# Design review: a nanobody against a YqcC-like protein

The target is a YqcC-like domain-containing protein from Vibrionaceae.

Target sequence: MATNTQLVDLLQQLEAQLRHHELWQHTMPSEQALQSTEPFAIDTLHPHEWLQWIFIARMHALVENNQPLPRGFSIEPYFAEAWKQEPHYAELLVTIRTIDELCK

Starting nanobody, numbered sequentially along the chain: DVQLVESGGGLVQAGGSLRLSCAASGFTIKLSSIYWGRQAPGKGREWVSGIEVAKGRTYYADSVKGRFTISRDNAKNTLYLQMNNLKPEDTALYYCARIDYLERIRIYWGQGTQVTVSS

In silico complex, binder last:
Amino acid sequence: MATNTQLVDLLQQLEAQLRHHELWQHTMPSEQALQSTEPFAIDTLHPHEWLQWIFIARMHALVENNQPLPRGFSIEPYFAEAWKQEPHYAELLVTIRTIDELCK
Amino acid sequence: DVQLVESGGGLVQAGGSLRLSCAASGFTIKLSSIYWGRQAPGKGREWVSGIEVAKGRTYYADSVKGRFTISRDNAKNTLYLQMNNLKPEDTALYYCARIDYLERIRIYWGQGTQVTVSS
């Protein structure tokens, strides 16, 4: 589907941006941290960790398994607040907003 | 029913090698987020190596990078961990694990296979 192709491109762009800002990790967080029941795993994960290990990973899994993509979510406000003192992350916010709009 | 069955552990001298296998059933390993972890006696679980779903890129904990190699055989639905230049600190119960993202995050673990590295 065109939406799935657009989403995969945006996820790849988001990963590239996370790598550019040295936010992409190569060691998985603890199993307990990944199983947090709090929104955005706010009790166990930093925003970029949730993005990499929960959101990006889940979206790829759904696409690869031909599952319906979630719709109507809005994650950009969380990152905008979390990174309000980090002007260098503005490009990440643009990509995240684009994902929100694509999945509206 | 999801099952993960590890094998290939044993006793080996430092500097030696072992190859671990994880036979998966109830899900397709190629389409899944799957990894090797380990647990030393009296310690918490430590992530060792994983394969990403989309591009199949491999990731390694710093402590094993350059010594361990993760791979999969999609036809056999099996995950492997080639462990070279083993050290006593690698002694642990090694398990494979699957993360299920479809409804809520659930992690499924195998029973594990013991690796003991003598000095």

Every structure and outcome here is a computed prediction, with nothing measured in a laboratory.

## Trial 1: R57T

R57T, in CDR2, ranks higher than the starting design and becomes the running best. The arginine forms a salt bridge with target E15 but lies near the positive charge of target R19, whereas threonine makes no lasting contact. Binder K55 leaves target Q12 to pair with E15, so in this background the mutation may relieve repulsion while a neighbour takes over the salt bridge.

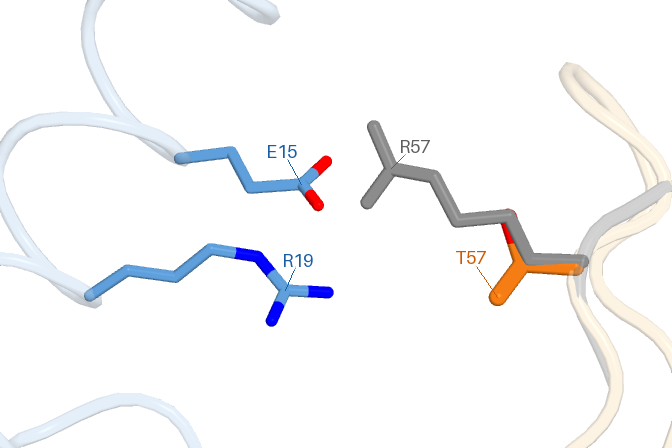
R57T beside target E15 and R19, with the old side chain gray, the new one orange and target residues blue. Dashes in these pictures mark polar contacts in a single prediction; only those that persist from model to model count as bonds in the text.

## Trial 2: Y59I

With Y59I, also in CDR2, the design ranks lower than the running best. Isoleucine still rests against target H26 but cannot make the tyrosine's hydrogen bonds to target R19 and W24. Losing the polar aromatic side chain probably accounts for the drop.

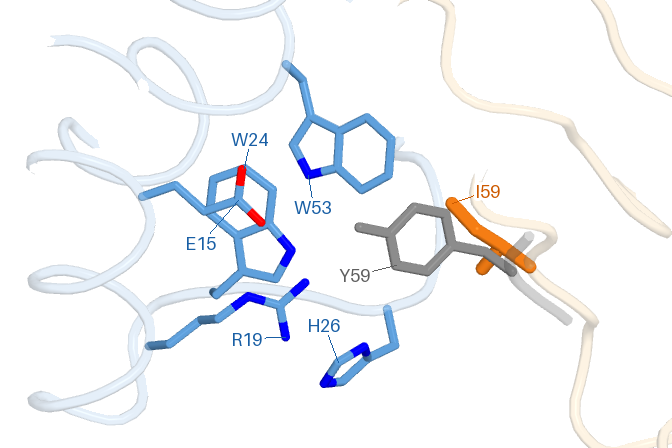
Y59I with target E15, R19, W24, H26 and W53.

## Trial 3: A54P

The CDR2 mutation A54P ranks higher and is carried forward with R57T. Alanine touches target H60, and proline also reaches E64, a helical turn away. Binder W47 shifts from target T27 to E31 and hydrogen-bonds to the backbone of target P29, while binder Y35 lets go of E31. Proline restricts the backbone and may hold the loop in a favorable shape.

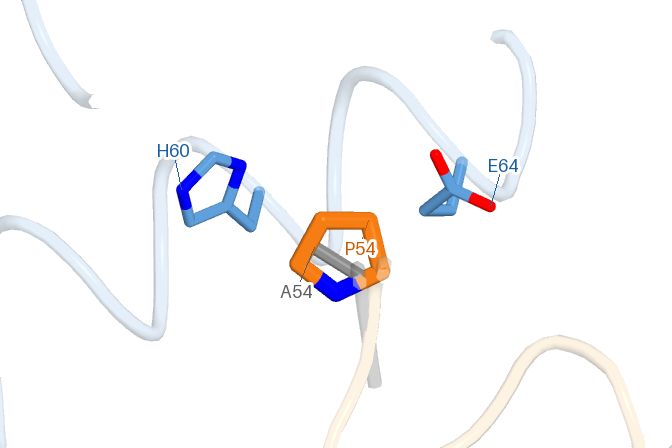
A54P beside target H60 and E64.

## Trial 4: Y59M

Y59M ranks far lower. In the running best, the tyrosine lies against T27 and M28 in a target loop. The variant cannot be placed reliably on the target, so its contacts are unknown, but flexible methionine may be a poor substitute for a flat, rigid ring.

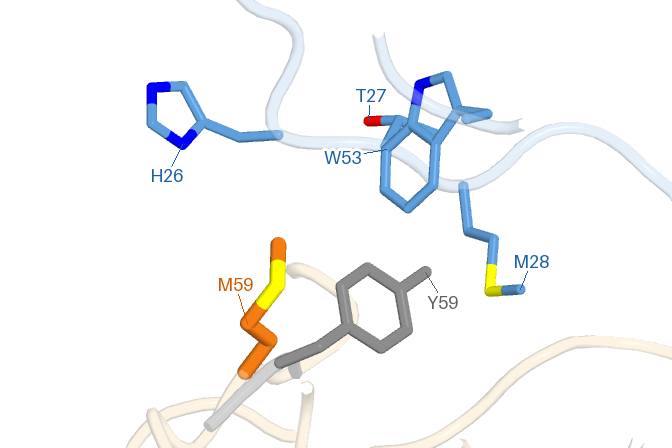
Y59M laid onto the earlier design's pose, with target H26, T27, M28 and W53.

## Trial 5: P54S

The P54S variant ranks lower, so proline stays. Serine keeps the contact with target H60 and adds a hydrogen bond to it, but no longer touches target E64. Binder W47 loses target P29 and E31, and binder Y35 returns to E31. The new bond apparently does not make up for the arrangement that proline supports.

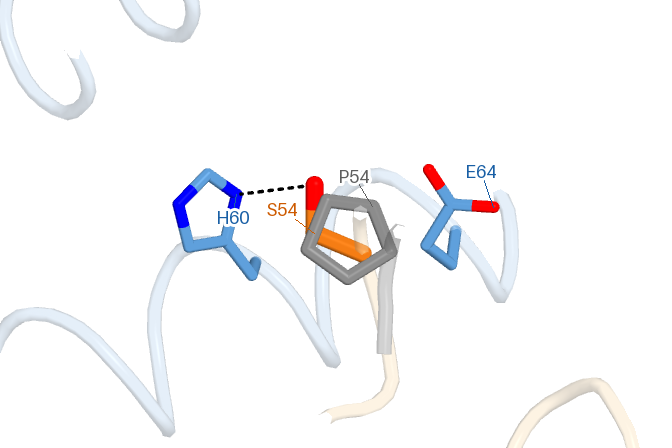
P54S with target H60 and E64.

## Trial 6: P54Q

At the same position, P54Q ranks far lower. Glutamine touches target H60 but not E64, and binder W47 again loses target P29 and E31. A long, mobile side chain with neither proline's constraint nor serine's hydrogen bond could explain the larger drop.

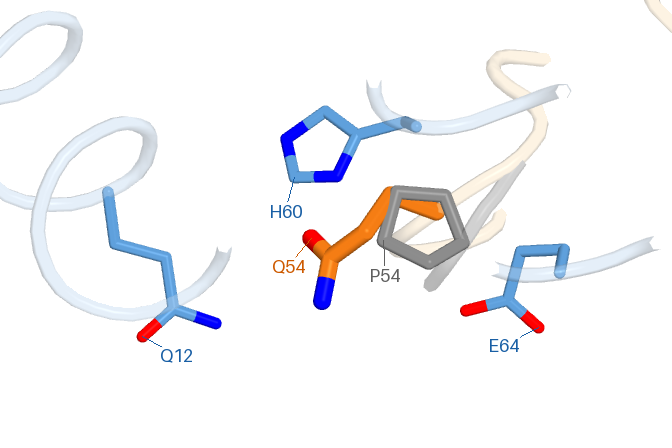
P54Q near target Q12, H60 and E64.

## Trial 7: E52F

Introducing E52F in CDR2 makes the design rank far lower. Glutamate only grazes target W53, whereas phenylalanine presses against both W53 and M28. That looks like a good hydrophobic match, yet binder W47 loses target P29 and E31, and binder Y59 loses target T27. The bulky ring may disturb its neighbours' fit along the target loop.

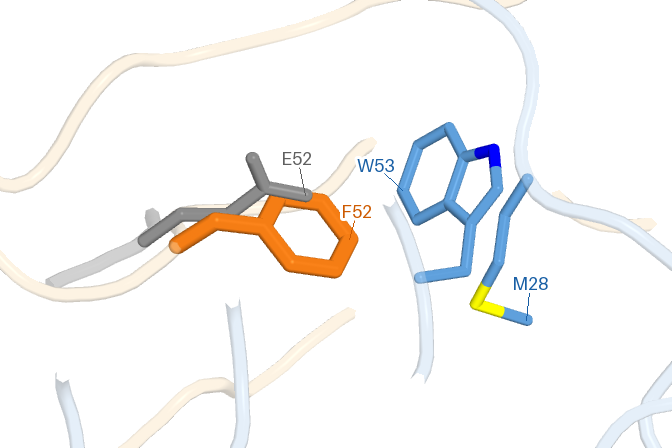
E52F beside target M28 and W53.

## Trial 8: K55Y

K55Y, in CDR2, ranks higher, and the running best becomes A54P/K55Y/R57T. Lysine only brushes target Q12, while tyrosine hydrogen-bonds to it. Binder V53 gains contact with target A61, although binder P54 loses target E64 and binder Y59 loses target T27. A hydroxyl on a rigid ring suits the glutamine's amide and plausibly outweighs those losses.

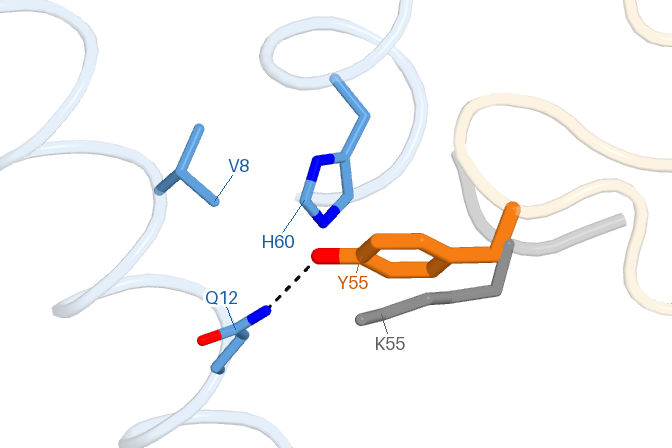
K55Y with target V8, Q12 and H60.

## Trial 9: Y35N

In CDR1, Y35N ranks far lower than the new running best. Both residues touch target M28, but with asparagine, binder W47 loses target P29 and E31, and binder V53 loses target E64. A small polar amide probably covers the methionine less well than an aromatic ring does.

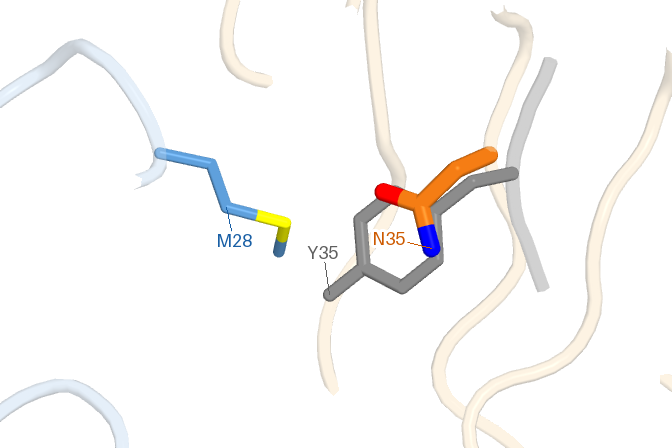
Y35N beside target M28.

## Trial 10: Y101P

The CDR3 mutation Y101P ranks far lower. The tyrosine lies across target A57, R58 and A61 on a helix, and its backbone hydrogen-bonds to R58. No dependable placement emerges for the variant. Proline removes the ring and constrains the loop, and either change could undo that fit.

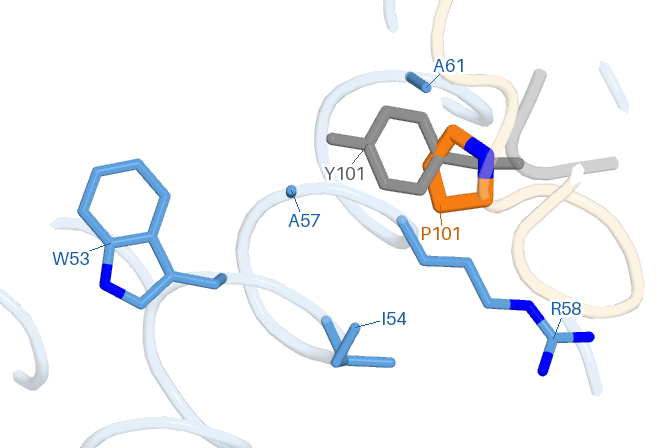
Y101P with target W53, I54, A57, R58 and A61.

## Trial 11: I105Y

Further along CDR3, I105Y ranks far lower. Isoleucine makes a nonpolar contact with target I54. Tyrosine keeps it, reaches target L34 and hydrogen-bonds to the backbone of target W53. Elsewhere, binder L102 gains target L62 and binder V53 loses target E64. These contacts do not explain so large a drop.

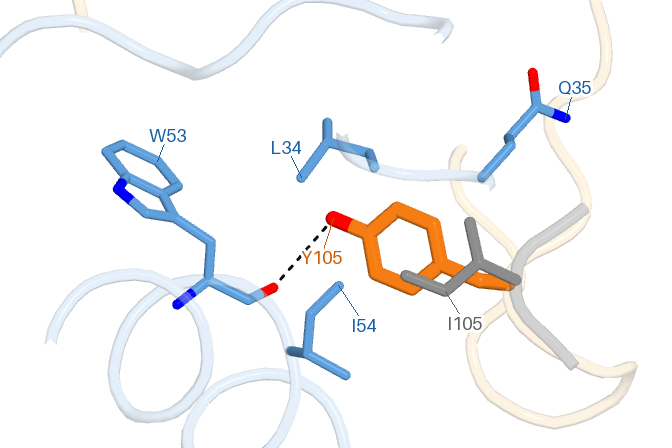
I105Y among target L34, Q35, W53 and I54.

## Trial 12: Y101E

With Y101E, the design ranks far lower. Glutamate might seem a natural partner for target R58, but the variant's position on the target is too uncertain to show any pairing. Since proline fares similarly, the likely common cause is the loss of the ring that covers target A57, R58 and A61.

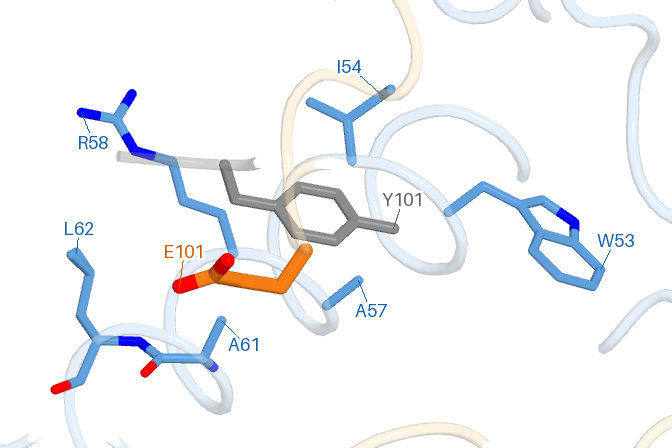
Y101E laid onto the earlier design's pose, with target W53, I54, A57, R58, A61 and L62.

## Trial 13: Y35L

Y35L ranks far lower than the running best. Leucine retains the contact with target M28, which binder I99 now also touches. However, binder Y59 loses its hydrogen bond to the M28 backbone, and binder V53 loses target E64. Together with Y35N, this suggests that the site needs tyrosine's size or shape, and that hydrophobicity alone is insufficient.

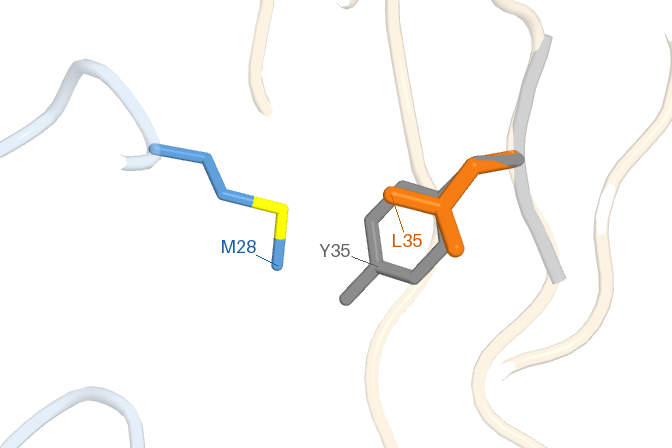
Y35L next to target M28.

## Trial 14: Y59F

The Y59F variant ranks lower. Phenylalanine still sits against target M28 but lacks the hydroxyl that hydrogen-bonds to its backbone, and binder V53 loses target A61. Because the mutation removes only that hydroxyl, the group appears to contribute beyond what the ring provides.

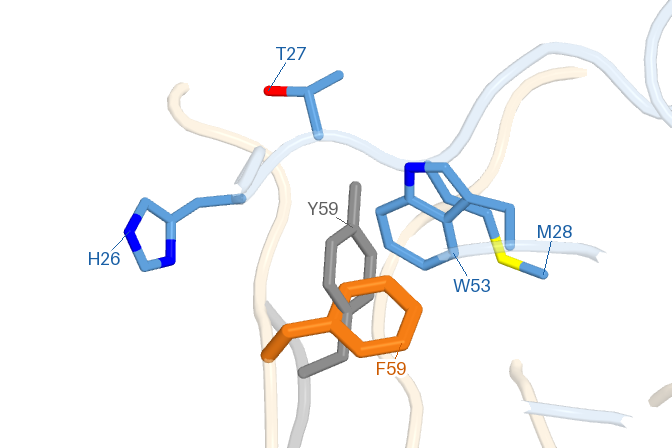
Y59F with target H26, T27, M28 and W53.

## Trial 15: E103A

E103A, in CDR3, ranks about level with the running best and is not kept. Glutamate and alanine both scarcely reach target R58, so the negative charge seems to contribute little despite the nearby arginine.

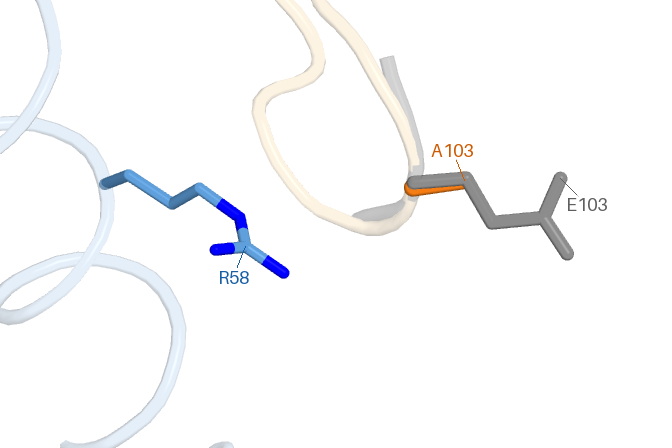
E103A near target R58.

## Trial 16: L31F

The CDR1 mutation L31F leaves the ranking essentially unchanged, and leucine stays. Either residue hydrogen-bonds to target N65 through its own backbone, which may be why the side chain matters little.

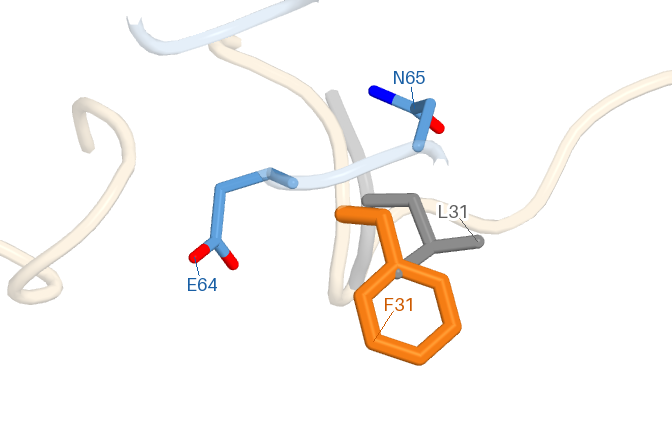
L31F beside target E64 and N65.

## Trial 17: T57R

T57R, which restores the starting residue, ranks higher and is kept. Where threonine has no stable contact, arginine regains the salt bridge with target E15, still close to target R19. Binder Y55 adds a hydrogen bond from its backbone to target E64, and binder Y59 regains target T27.

The contrast with trial 1 points to context, since positions 54 and 55 have both changed. With no lysine at binder position 55 to pair with target E15, the arginine's salt bridge may now outweigh its repulsion, though no trial isolates that cause.

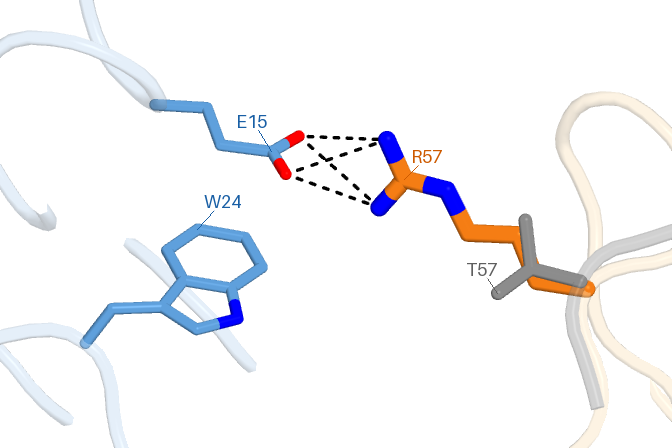
T57R with target E15 and W24.

## The resulting design and what the target wants

The best design overall is A54P/K55Y, which ranks far higher than the start and has a confidently predicted interface.

Final sequence: DVQLVESGGGLVQAGGSLRLSCAASGFTIKLSSIYWGRQAPGKGREWVSGIEVPYGRTYYADSVKGRFTISRDNAKNTLYLQMNNLKPEDTALYYCARIDYLERIRIYWGQGTQVTVSS

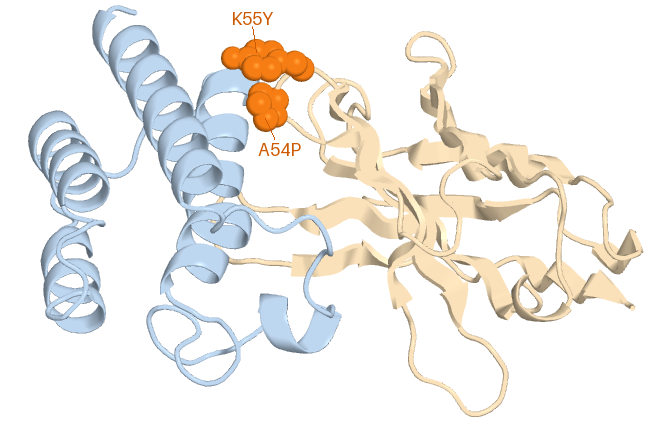
The whole final complex, with the target pale blue, the binder pale orange and side chains that differ from the start as orange spheres.

The predictions favor an interface carried by binder tyrosines: Y35 against target M28, Y59 with its ring on the same loop and its hydroxyl on the M28 backbone, and Y101 across target A57, R58 and A61. In CDR2 they favor rigid proline at 54 beside target H60, tyrosine at 55 bonding to target Q12 and, alongside those two, arginine at 57 paired with target E15. Isoleucine is preferred to tyrosine at binder position 105, facing target I54. Binder framework residues R45, W47 and W109 surround target E31, although no trial mutates them.

The changes to avoid are smaller or nonaromatic replacements for binder Y35, Y59 and Y101, flexible polar residues at 54, and bulky rings at 52 or 105, even when they add contacts. Binder positions 31 and 103 tolerate the mutations tried, without predicted benefit. Charges facing target E15 and R19 are best judged together, because the preferred residue at binder position 57 changes with its neighbours.